# Nanobody design against a RelE/ParE family toxin

The target is a type II toxin-antitoxin system RelE/ParE family toxin from Sphaerotilaceae.

Target sequence: MRARWTREARAQLKHQVHYLAERNRQAADRLYLDAHAAADLIARHPEFGRPIDPRVREWGIGREKRYLLRYVPKALVVDIVEFWHTAQERSLPA

Starting nanobody, numbered sequentially along the chain: QVQLAESGGGLVQAGGSLRLSCAASGRTDYLKFMGWFRQAPGKERDFVAGILISYSNTYYADSVKGRFTITRDNYKNTLYLQMDSLKPEDTAVYYCKGMVLNYSTLKFLDVWGQGTLVTVSS

Co-folded model of the target and the binder:
Amino acid sequence: MRARWTREARAQLKHQVHYLAERNRQAADRLYLDAHAAADLIARHPEFGRPIDPRVREWGIGREKRYLLRYVPKALVVDIVEFWHTAQERSLPA
Amino acid sequence: QVQLAESGGGLVQAGGSLRLSCAASGRTDYLKFMGWFRQAPGKERDFVAGILISYSNTYYADSVKGRFTITRDNYKNTLYLQMDSLKPEDTAVYYCKGMVLNYSTLKFLDVWGQGTLVTVSS
């Protein structure tokens, strides 16, 4: 099984990496790598994340799990659908 | 390029404890994840516990949460798994896994140790 980042999740990761890079480039590089490491682990073991509803699971990364990654396991792929910092408001329609 | 060597397996009675070690050597600069997986006879290799090295975030399978503790010694590049309250269903070959980032491809290479046997008897 492989990870597939939705367009929205890729933009969210890019936003968080760029936001952090303005303050600490090394931390931003580490976040980028940690996010992809988490995605690869999740693709290999999609059952490890915390279920938040029947289809969506959640995985924490970064210091004190400050970043959250949400994903949907499917037959051949795991869709990474959201990525955000827990102390920041998620970009939502509501 | 990265070599992993496990130790600490053995025979233990139910309720007992063991501590597994996994020493990482070689070019460890891009080693970003280390973890433990286990394979019981006739079963697939299952995740046990892992650590993201940059921030020391830890992750546990539900079946071991509260009983197993993963730690890492930064100076020795050594991963530890403290296994307490062992049960017969914990019997398996335990494998250390590392994930090494290739910056050119942004893909990880999996590195596995040779495994260490843990047998938990009643």

All structures and binding outcomes here are computed predictions, and none has been measured.

## Round 1

Q: Binder Tyr55, in CDR2, rests against target Asp34, Gly62 and Arg63, while its neighbour Ser54 has no lasting contact. What do Ser54 to Gly and Tyr55 to Phe do?

A: The variant comes out behind the parent, the running best design, in the prediction. No reliable pose emerges, so neither replacement can be singled out.

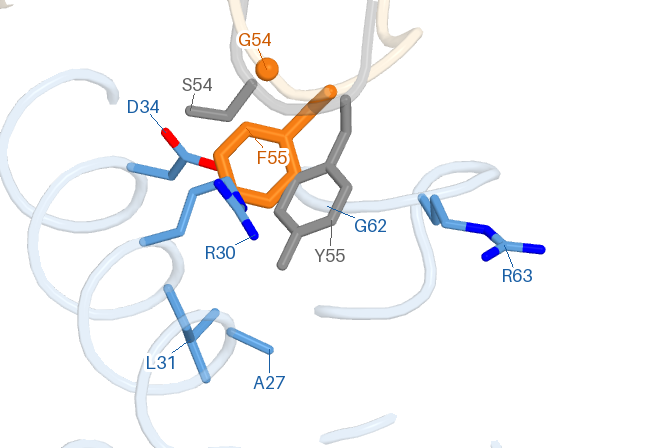
Tyr55 to Phe and Ser54 to Gly overlaid on the parent's pose near target Asp34, Gly62 and Arg63, with old side chains gray, new ones orange and target residues blue. Dashes in these pictures mark polar contacts in a single prediction; the discussion ignores those that don't recur across predictions.

## Round 2

Q: Binder Asn57 grazes target Gly62, Glu64 and Lys65. What if Tyr55 to Phe is paired with Asn57 to Thr?

A: A weaker binder is expected. Its placement is uncertain, leaving no contacts to explain the loss.

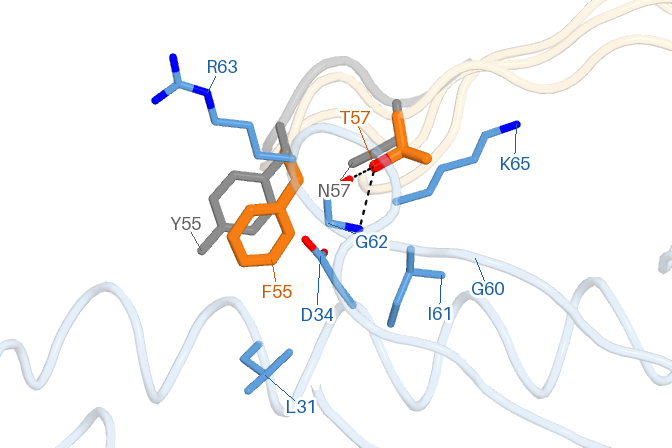
Tyr55 to Phe and Asn57 to Thr, with target Asp34, Gly62 and Lys65.

## Round 3

Q: Binder Tyr59 lies against target Trp59 and Lys65 and hydrogen-bonds to the Gly60 backbone. How does Tyr59 to Lys fare with Asn57 to Ser?

A: It falls behind in the prediction, without a dependable pose. Trading a ring for a positive charge beside target Lys65 may be unfavorable, though Ser57 could contribute.

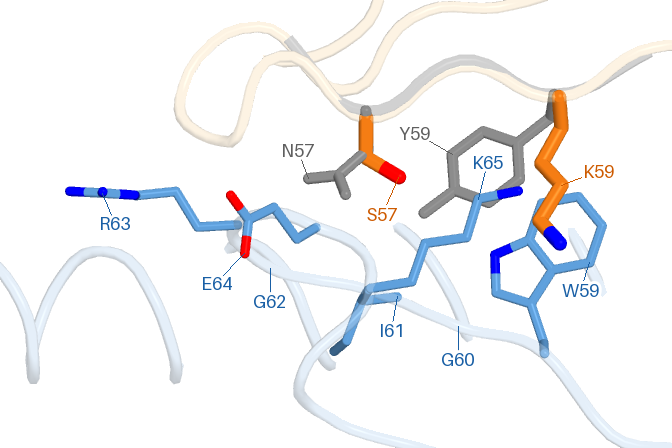
Tyr59 to Lys and Asn57 to Ser overlaid on the parent's pose, near target Trp59, Gly60 and Lys65.

## Round 4

Q: What does Tyr55 to Phe do alone, removing the hydroxyl from the binder ring beside target Asp34, Gly62 and Arg63?

A: The prediction puts it about level with the parent, which stays. Phe55 keeps target Gly62 and Arg63 and exchanges Asp34 for Arg30. Binder Ser54 gains a hydrogen bond to target Asp34, and binder Asn57 reaches target Ile61. The hydroxyl seems dispensable.

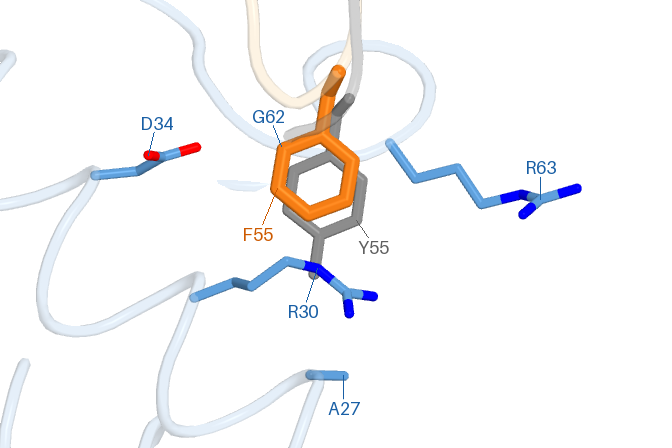
Tyr55 to Phe, with target Arg30, Asp34, Gly62 and Arg63.

## Round 5

Q: Binder Lys32 in CDR1, Ser54 in CDR2 and Met99 in CDR3 all lack lasting target contacts. What follows from Lys32 to Gln, Ser54 to Gly and Met99 to Leu?

A: This variant is expected to be a weaker binder. It has no trustworthy pose, and the cause is unresolved.

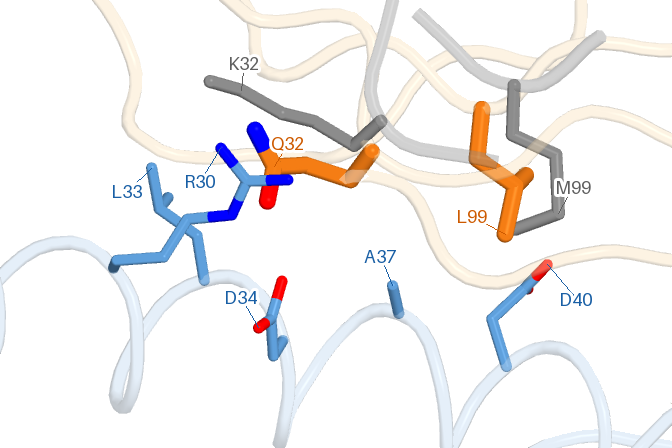
Met99 to Leu and Lys32 to Gln, with target Leu33, Ala37 and Asp40.

## Round 6

Q: What happens when Lys32 to Gln, at a binder position with no regular contact, joins Tyr55 to Phe beside target Asp34, Gly62 and Arg63?

A: The pair comes out far ahead in the prediction and becomes the parent. Gln32 brushes target Leu33 and Ala37, and Phe55 adds target Arg30 to the tyrosine's contacts. Since Phe55 alone was neutral, Gln32 makes the difference here. An uncharged side chain may suit this hydrophobic stretch of helix, although round 5 shows that Gln32 does not ensure a gain.

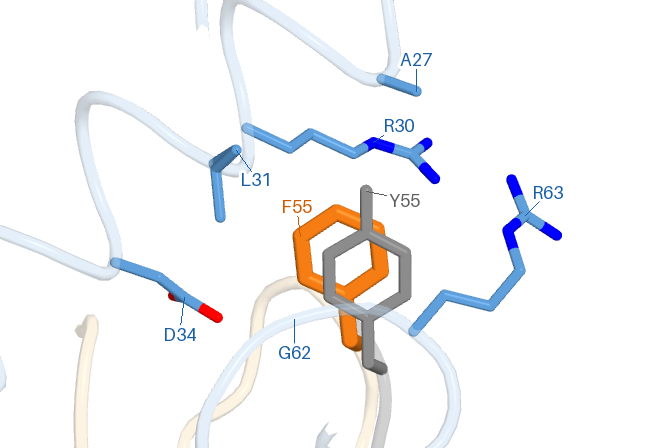
Tyr55 to Phe, with target Arg30, Asp34, Gly62 and Arg63.

## Round 7

Q: In the new parent, Phe33 touches target Leu41, Phe55 sits by target Arg30 and Gly62, and Phe108 covers target His36 and Ala37. What about Phe33 to Leu, Phe55 to Gly and Phe108 to Ser?

A: A much weaker binder is expected, with no reliable pose. Removing these rings together probably strips away too much nonpolar surface.

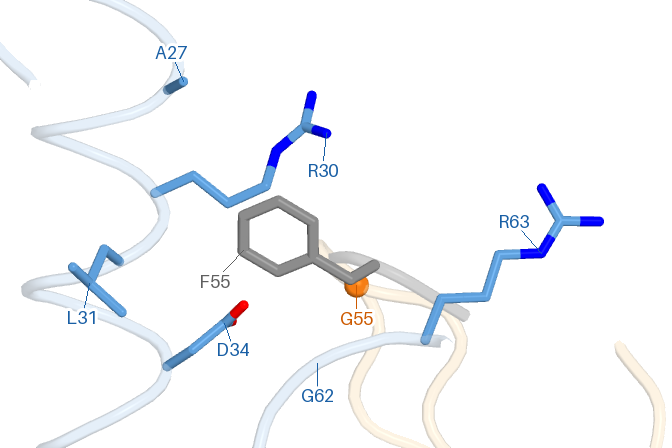
Phe55 to Gly, with target Arg30, Leu31, Asp34 and Gly62.

## Round 8

Q: Binder Asn57 now hydrogen-bonds to the target's Gly62 backbone and leans on its Lys65. How does Asn57 to Thr do alone?

A: It comes out behind in the prediction. Thr57 keeps both interactions, so the contacts do not explain the drop.

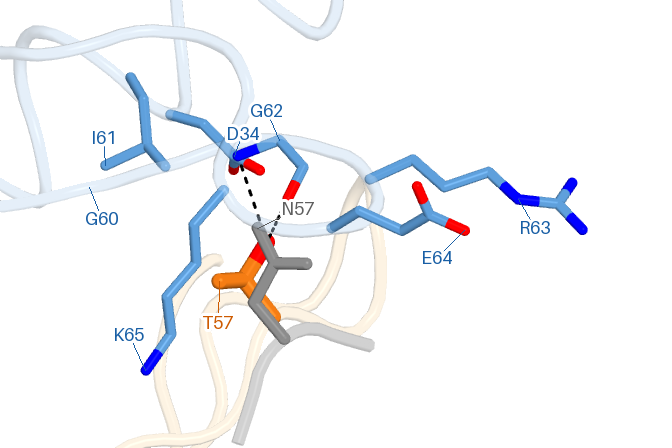
Asn57 to Thr, with target Gly62 and Lys65.

## Round 9

Q: Binder Tyr59 still meets target Trp59, Lys65 and the Gly60 backbone. What is the effect of Tyr59 to Leu?

A: The variant is expected to be a far weaker binder and cannot be placed with confidence. Leucine has neither the flat ring nor the hydroxyl, suggesting that this target strand needs more than hydrophobic bulk.

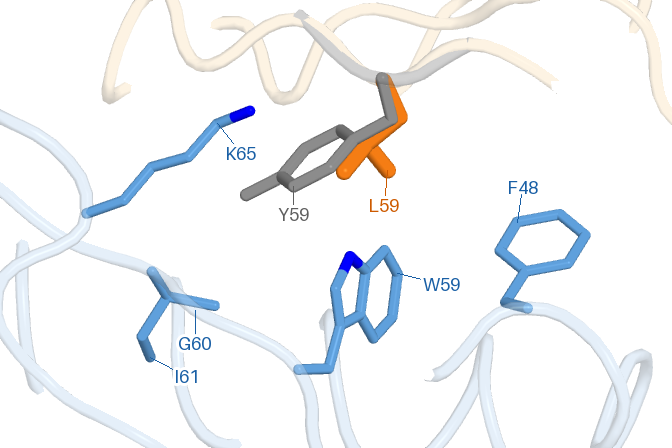
Tyr59 to Leu overlaid on the parent's pose, near target Trp59, Gly60 and Lys65.

## Round 10

Q: Binder Phe33 contacts target Leu41, while binder Asn57 and Tyr59 bond to the target backbone at Gly62 and Gly60. What comes of Phe33 to Ile, Asn57 to Ser and Tyr59 to His?

A: The prediction leaves it far behind, with no settled pose. Histidine may be too short to stand in for tyrosine, but the other replacements could also matter.

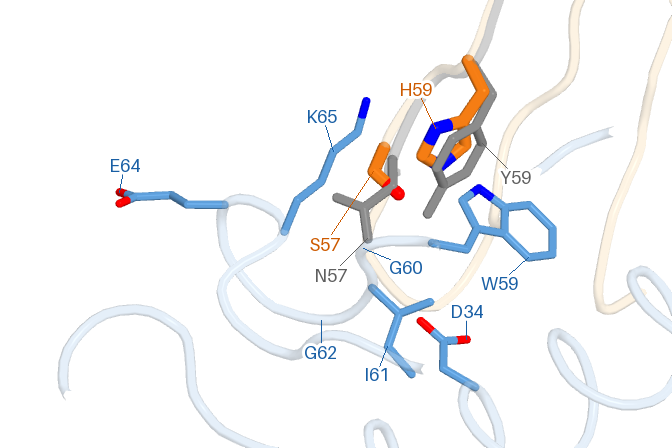
Tyr59 to His and Asn57 to Ser overlaid on the parent's pose, near target Trp59, Gly60 and Gly62.

## Round 11

Q: Binder Ser54 touches target Arg30 and hydrogen-bonds to Asp34, and binder Phe55 contacts both. How do Ser54 to Gly and Phe55 to Asp fare?

A: Much weaker binding is expected, and the pose is unreliable. Asp55 plausibly hurts by giving up the ring and bringing negative charge near target Asp34, though it is not tested alone.

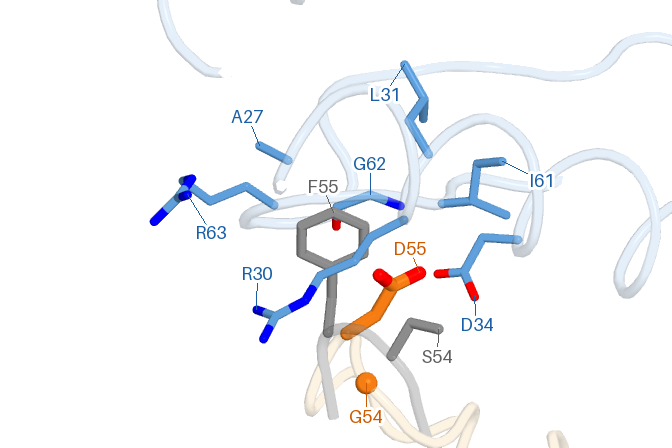
Phe55 to Asp and Ser54 to Gly overlaid on the parent's pose, near target Arg30, Asp34 and Arg63.

## Round 12

Q: Binder Ser54 sits at target Arg30 and Asp34, and binder Leu101, in CDR3, touches target Leu33. What of Ser54 to Arg with Leu101 to Ser?

A: This pair lands far behind in the prediction, lacking a credible pose. Arg54 may crowd or repel target Arg30, while Ser101 probably sacrifices a hydrophobic contact.

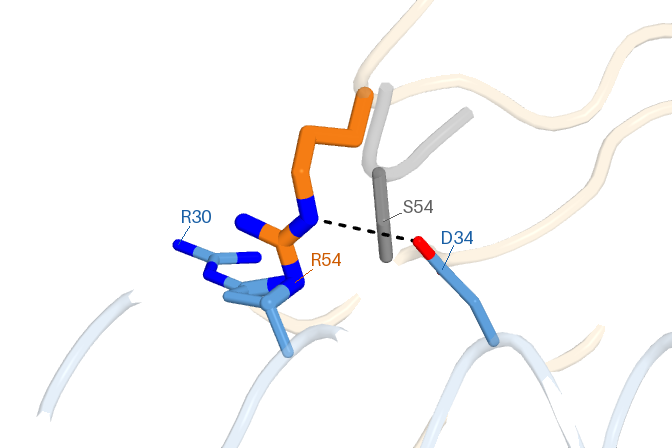
Ser54 to Arg, with target Arg30 and Asp34.

## Round 13

Q: The parent's Met99 lies against target Asp40 and Leu41, and its Leu106 has no lasting contact. What do Met99 to Glu and Leu106 to Phe bring?

A: The result is expected to be a much weaker binder. Glu99 forms a salt bridge with target Arg44 and a hydrogen bond to His45, and Phe106 reaches target Leu33. However, the pose shifts: binder Phe33 leaves target Leu41, and binder Phe37 leaves target His45. The new interactions apparently fail to compensate for the disturbed fit.

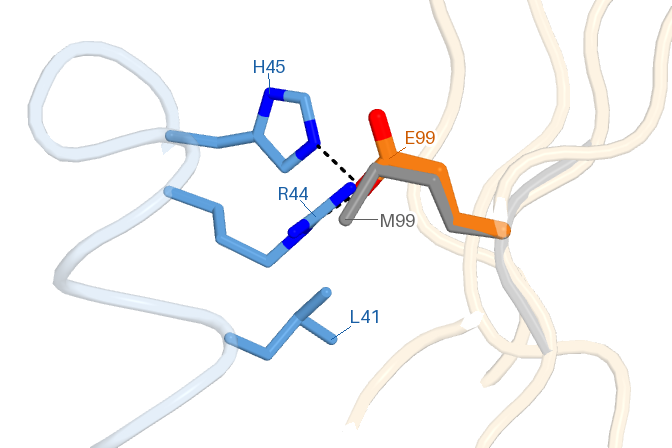
Met99 to Glu with the parent overlaid on the new pose, near target Leu41, Arg44 and His45.

## Round 14

Q: What does Met99 to Leu do alone, at the binder position facing target Asp40 and Leu41?

A: It comes out ahead in the prediction and is carried forward. Leu99 contacts target Ala37 and Leu41. A branched, less flexible hydrophobic side chain probably fits this helix face better, though the same replacement belonged to a losing combination in round 5.

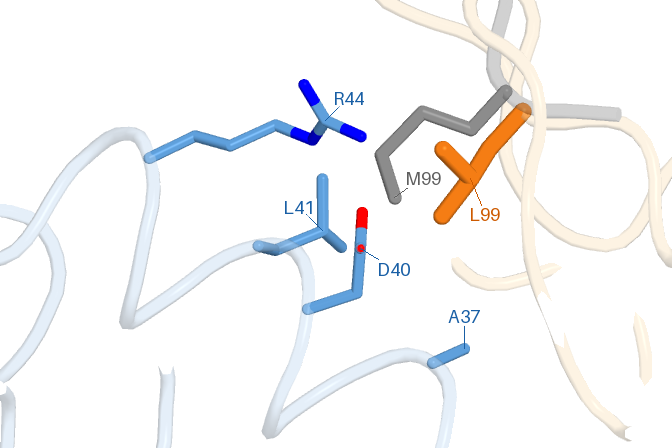
Met99 to Leu, with target Ala37, Asp40 and Leu41.

## Round 15

Q: Binder Ser54 bonds to target Asp34, binder Ser56 has no regular contact, and binder Asn57 meets target Gly62 and Lys65. What happens with Ser54 to Gly, Ser56 to Gly and Asn57 to Thr?

A: A stronger binder is expected, and it becomes the parent. The binder's Gly54 and Phe55 now hydrogen-bond to target Asp34 through their backbones. Thr57 keeps the asparagine's contacts, and Gly56 makes no lasting ones. Binder Leu52 reaches target Trp59, and binder Phe108 gains a backbone hydrogen bond to target Arg44.

The glycines may let CDR2 settle closer. Credit belongs to the combination, since Thr57 lost alone and Gly54 lost in other settings.

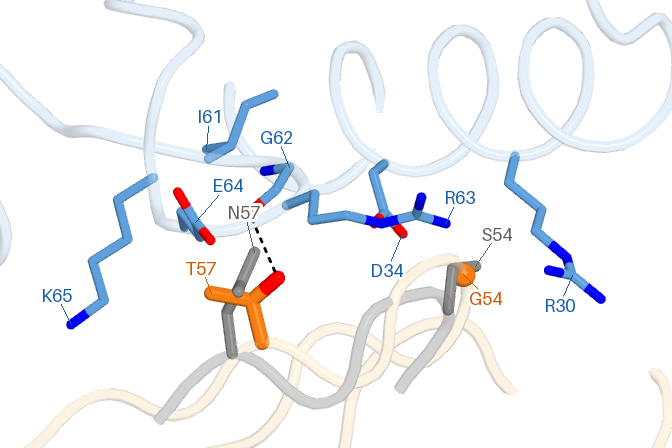
Asn57 to Thr and Ser54 to Gly, with target Asp34, Gly62 and Lys65.

## Round 16

Q: Binder Phe55 now nestles among target Ala27, Arg30, Leu31 and Gly62. What does Phe55 to Ser do?

A: It drops far behind in the prediction. Ser55 retains the backbone bond to target Asp34 and the Gly62 contact but loses Ala27, Arg30 and Leu31. Binder Gly54 and Lys97 also lose their hydrogen bonds to target Asp34 and His45. The ring likely anchors the loop.

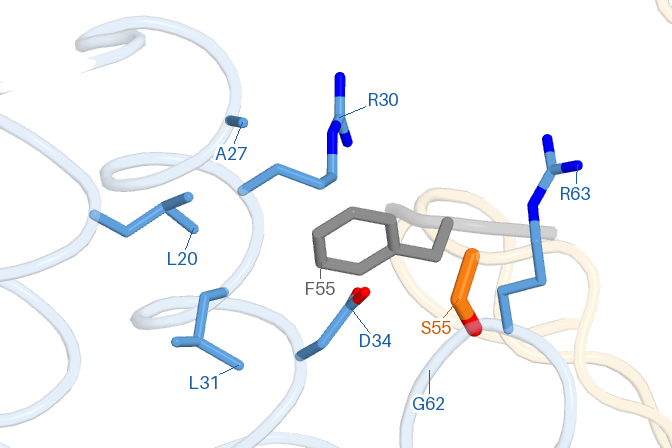
Phe55 to Ser, with target Ala27, Arg30, Leu31 and Gly62.

## Round 17

Q: Binder Thr57 meets target Gly62 and Lys65, and binder Phe108 covers target His36, Ala37 and Asp40. How do Thr57 to Arg and Phe108 to Tyr fare?

A: The variant is expected to be a far weaker binder, with no dependable placement. Arg57 could repel target Lys65, or the added hydroxyl could fit poorly against the helix.

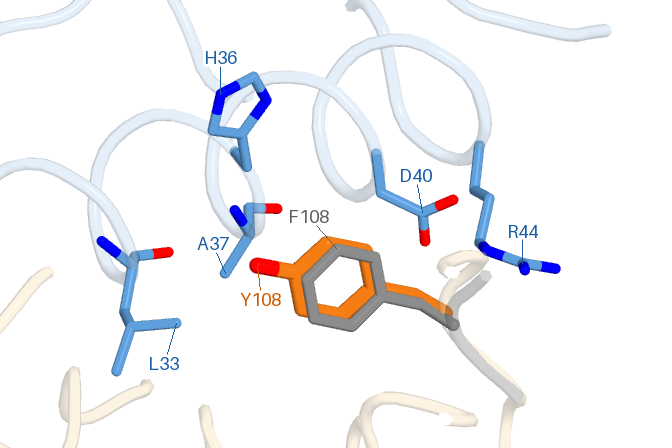
Phe108 to Tyr overlaid on the parent's pose, near target His36, Ala37 and Asp40.

## Round 18

Q: Binder Gly54 engages target Asp34 through its backbone. What is the effect of Gly54 to His?

A: In the prediction it comes out far behind. His54 keeps that bond and presses against target Arg30, Leu33 and Asp34, but binder Gln32, Leu52 and Lys97 lose contacts with target Leu33, Trp59 and His45, respectively. The added bulk probably pushes the surfaces out of alignment.

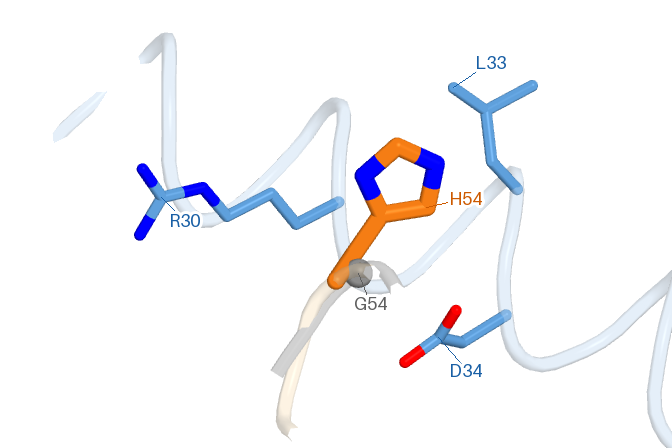
Gly54 to His, with target Arg30, Leu33 and Asp34.

## Round 19

Q: Binder Phe33, Gly54 and Thr57 engage target Leu41, Asp34 and Gly62, respectively. What follows from Phe33 to Tyr, Gly54 to Lys and Thr57 to Val?

A: A much weaker binder is expected, and no reliable pose emerges. Lys54 adds bulk, Val57 lacks a hydrogen-bonding side chain, and Tyr33 adds polarity near a leucine; any could be responsible.

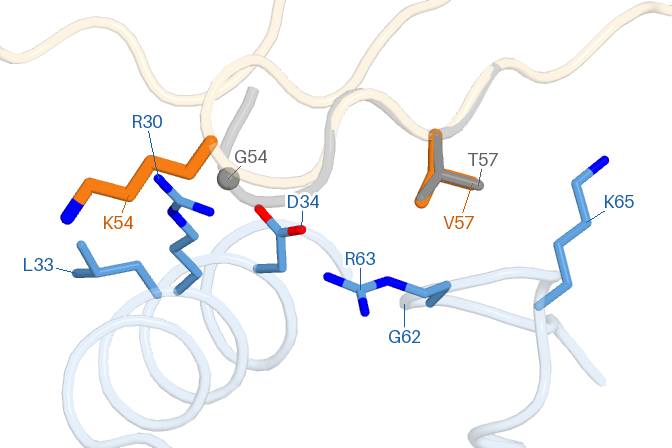
Gly54 to Lys and Thr57 to Val overlaid on the parent's pose, near target Arg30, Asp34 and Gly62.

## What the target wants

The best design is that of round 15, which comes out far ahead of the start in the prediction, with a confidently modelled interface. It carries Gln32, Gly54, Phe55, Gly56, Thr57 and Leu99.

Final sequence: QVQLAESGGGLVQAGGSLRLSCAASGRTDYLQFMGWFRQAPGKERDFVAGILIGFGTTYYADSVKGRFTITRDNYKNTLYLQMDSLKPEDTAVYYCKGLVLNYSTLKFLDVWGQGTLVTVSS

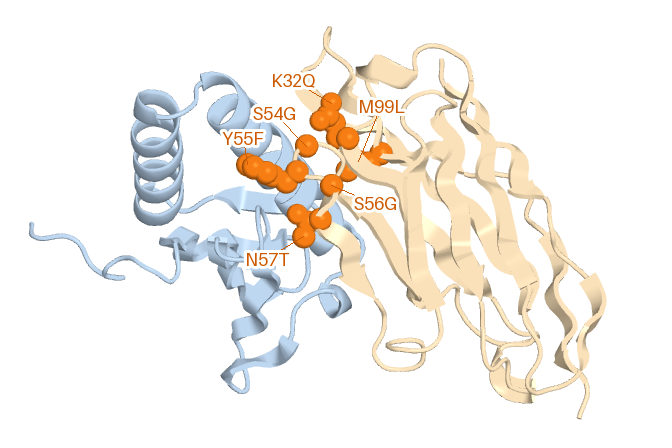
The final complex, with the target pale blue, the binder pale orange and side chains that differ from the start as orange spheres.

In CDR2, the predictions favor an aromatic ring at binder position 55, by target Ala27, Arg30, Leu31 and Gly62, and tyrosine at binder position 59, against target Trp59, Gly60 and Lys65. Binder position 54 does best small, near target Asp34. Position 57 suits a compact polar residue bonding to target Gly62, with threonine favored only alongside Gly54 and Gly56.

Along the target helix from Leu33 to Leu41, the predictions favor uncharged Gln32 and hydrophobic Phe33, Leu99 and Phe108 on the binder. Binder framework residues Phe37 and Phe47 cover target Phe48, and binder Asp110 forms a salt bridge with target Arg44, though none of these was varied.

The predictions disfavor bulk at binder position 54, losing the ring at 55 and replacing Tyr59. Variants adding charge at 54, 55, 57, 59 or 99 also fall behind, always alongside other replacements. New contacts are best avoided when they come at the cost of the existing fit.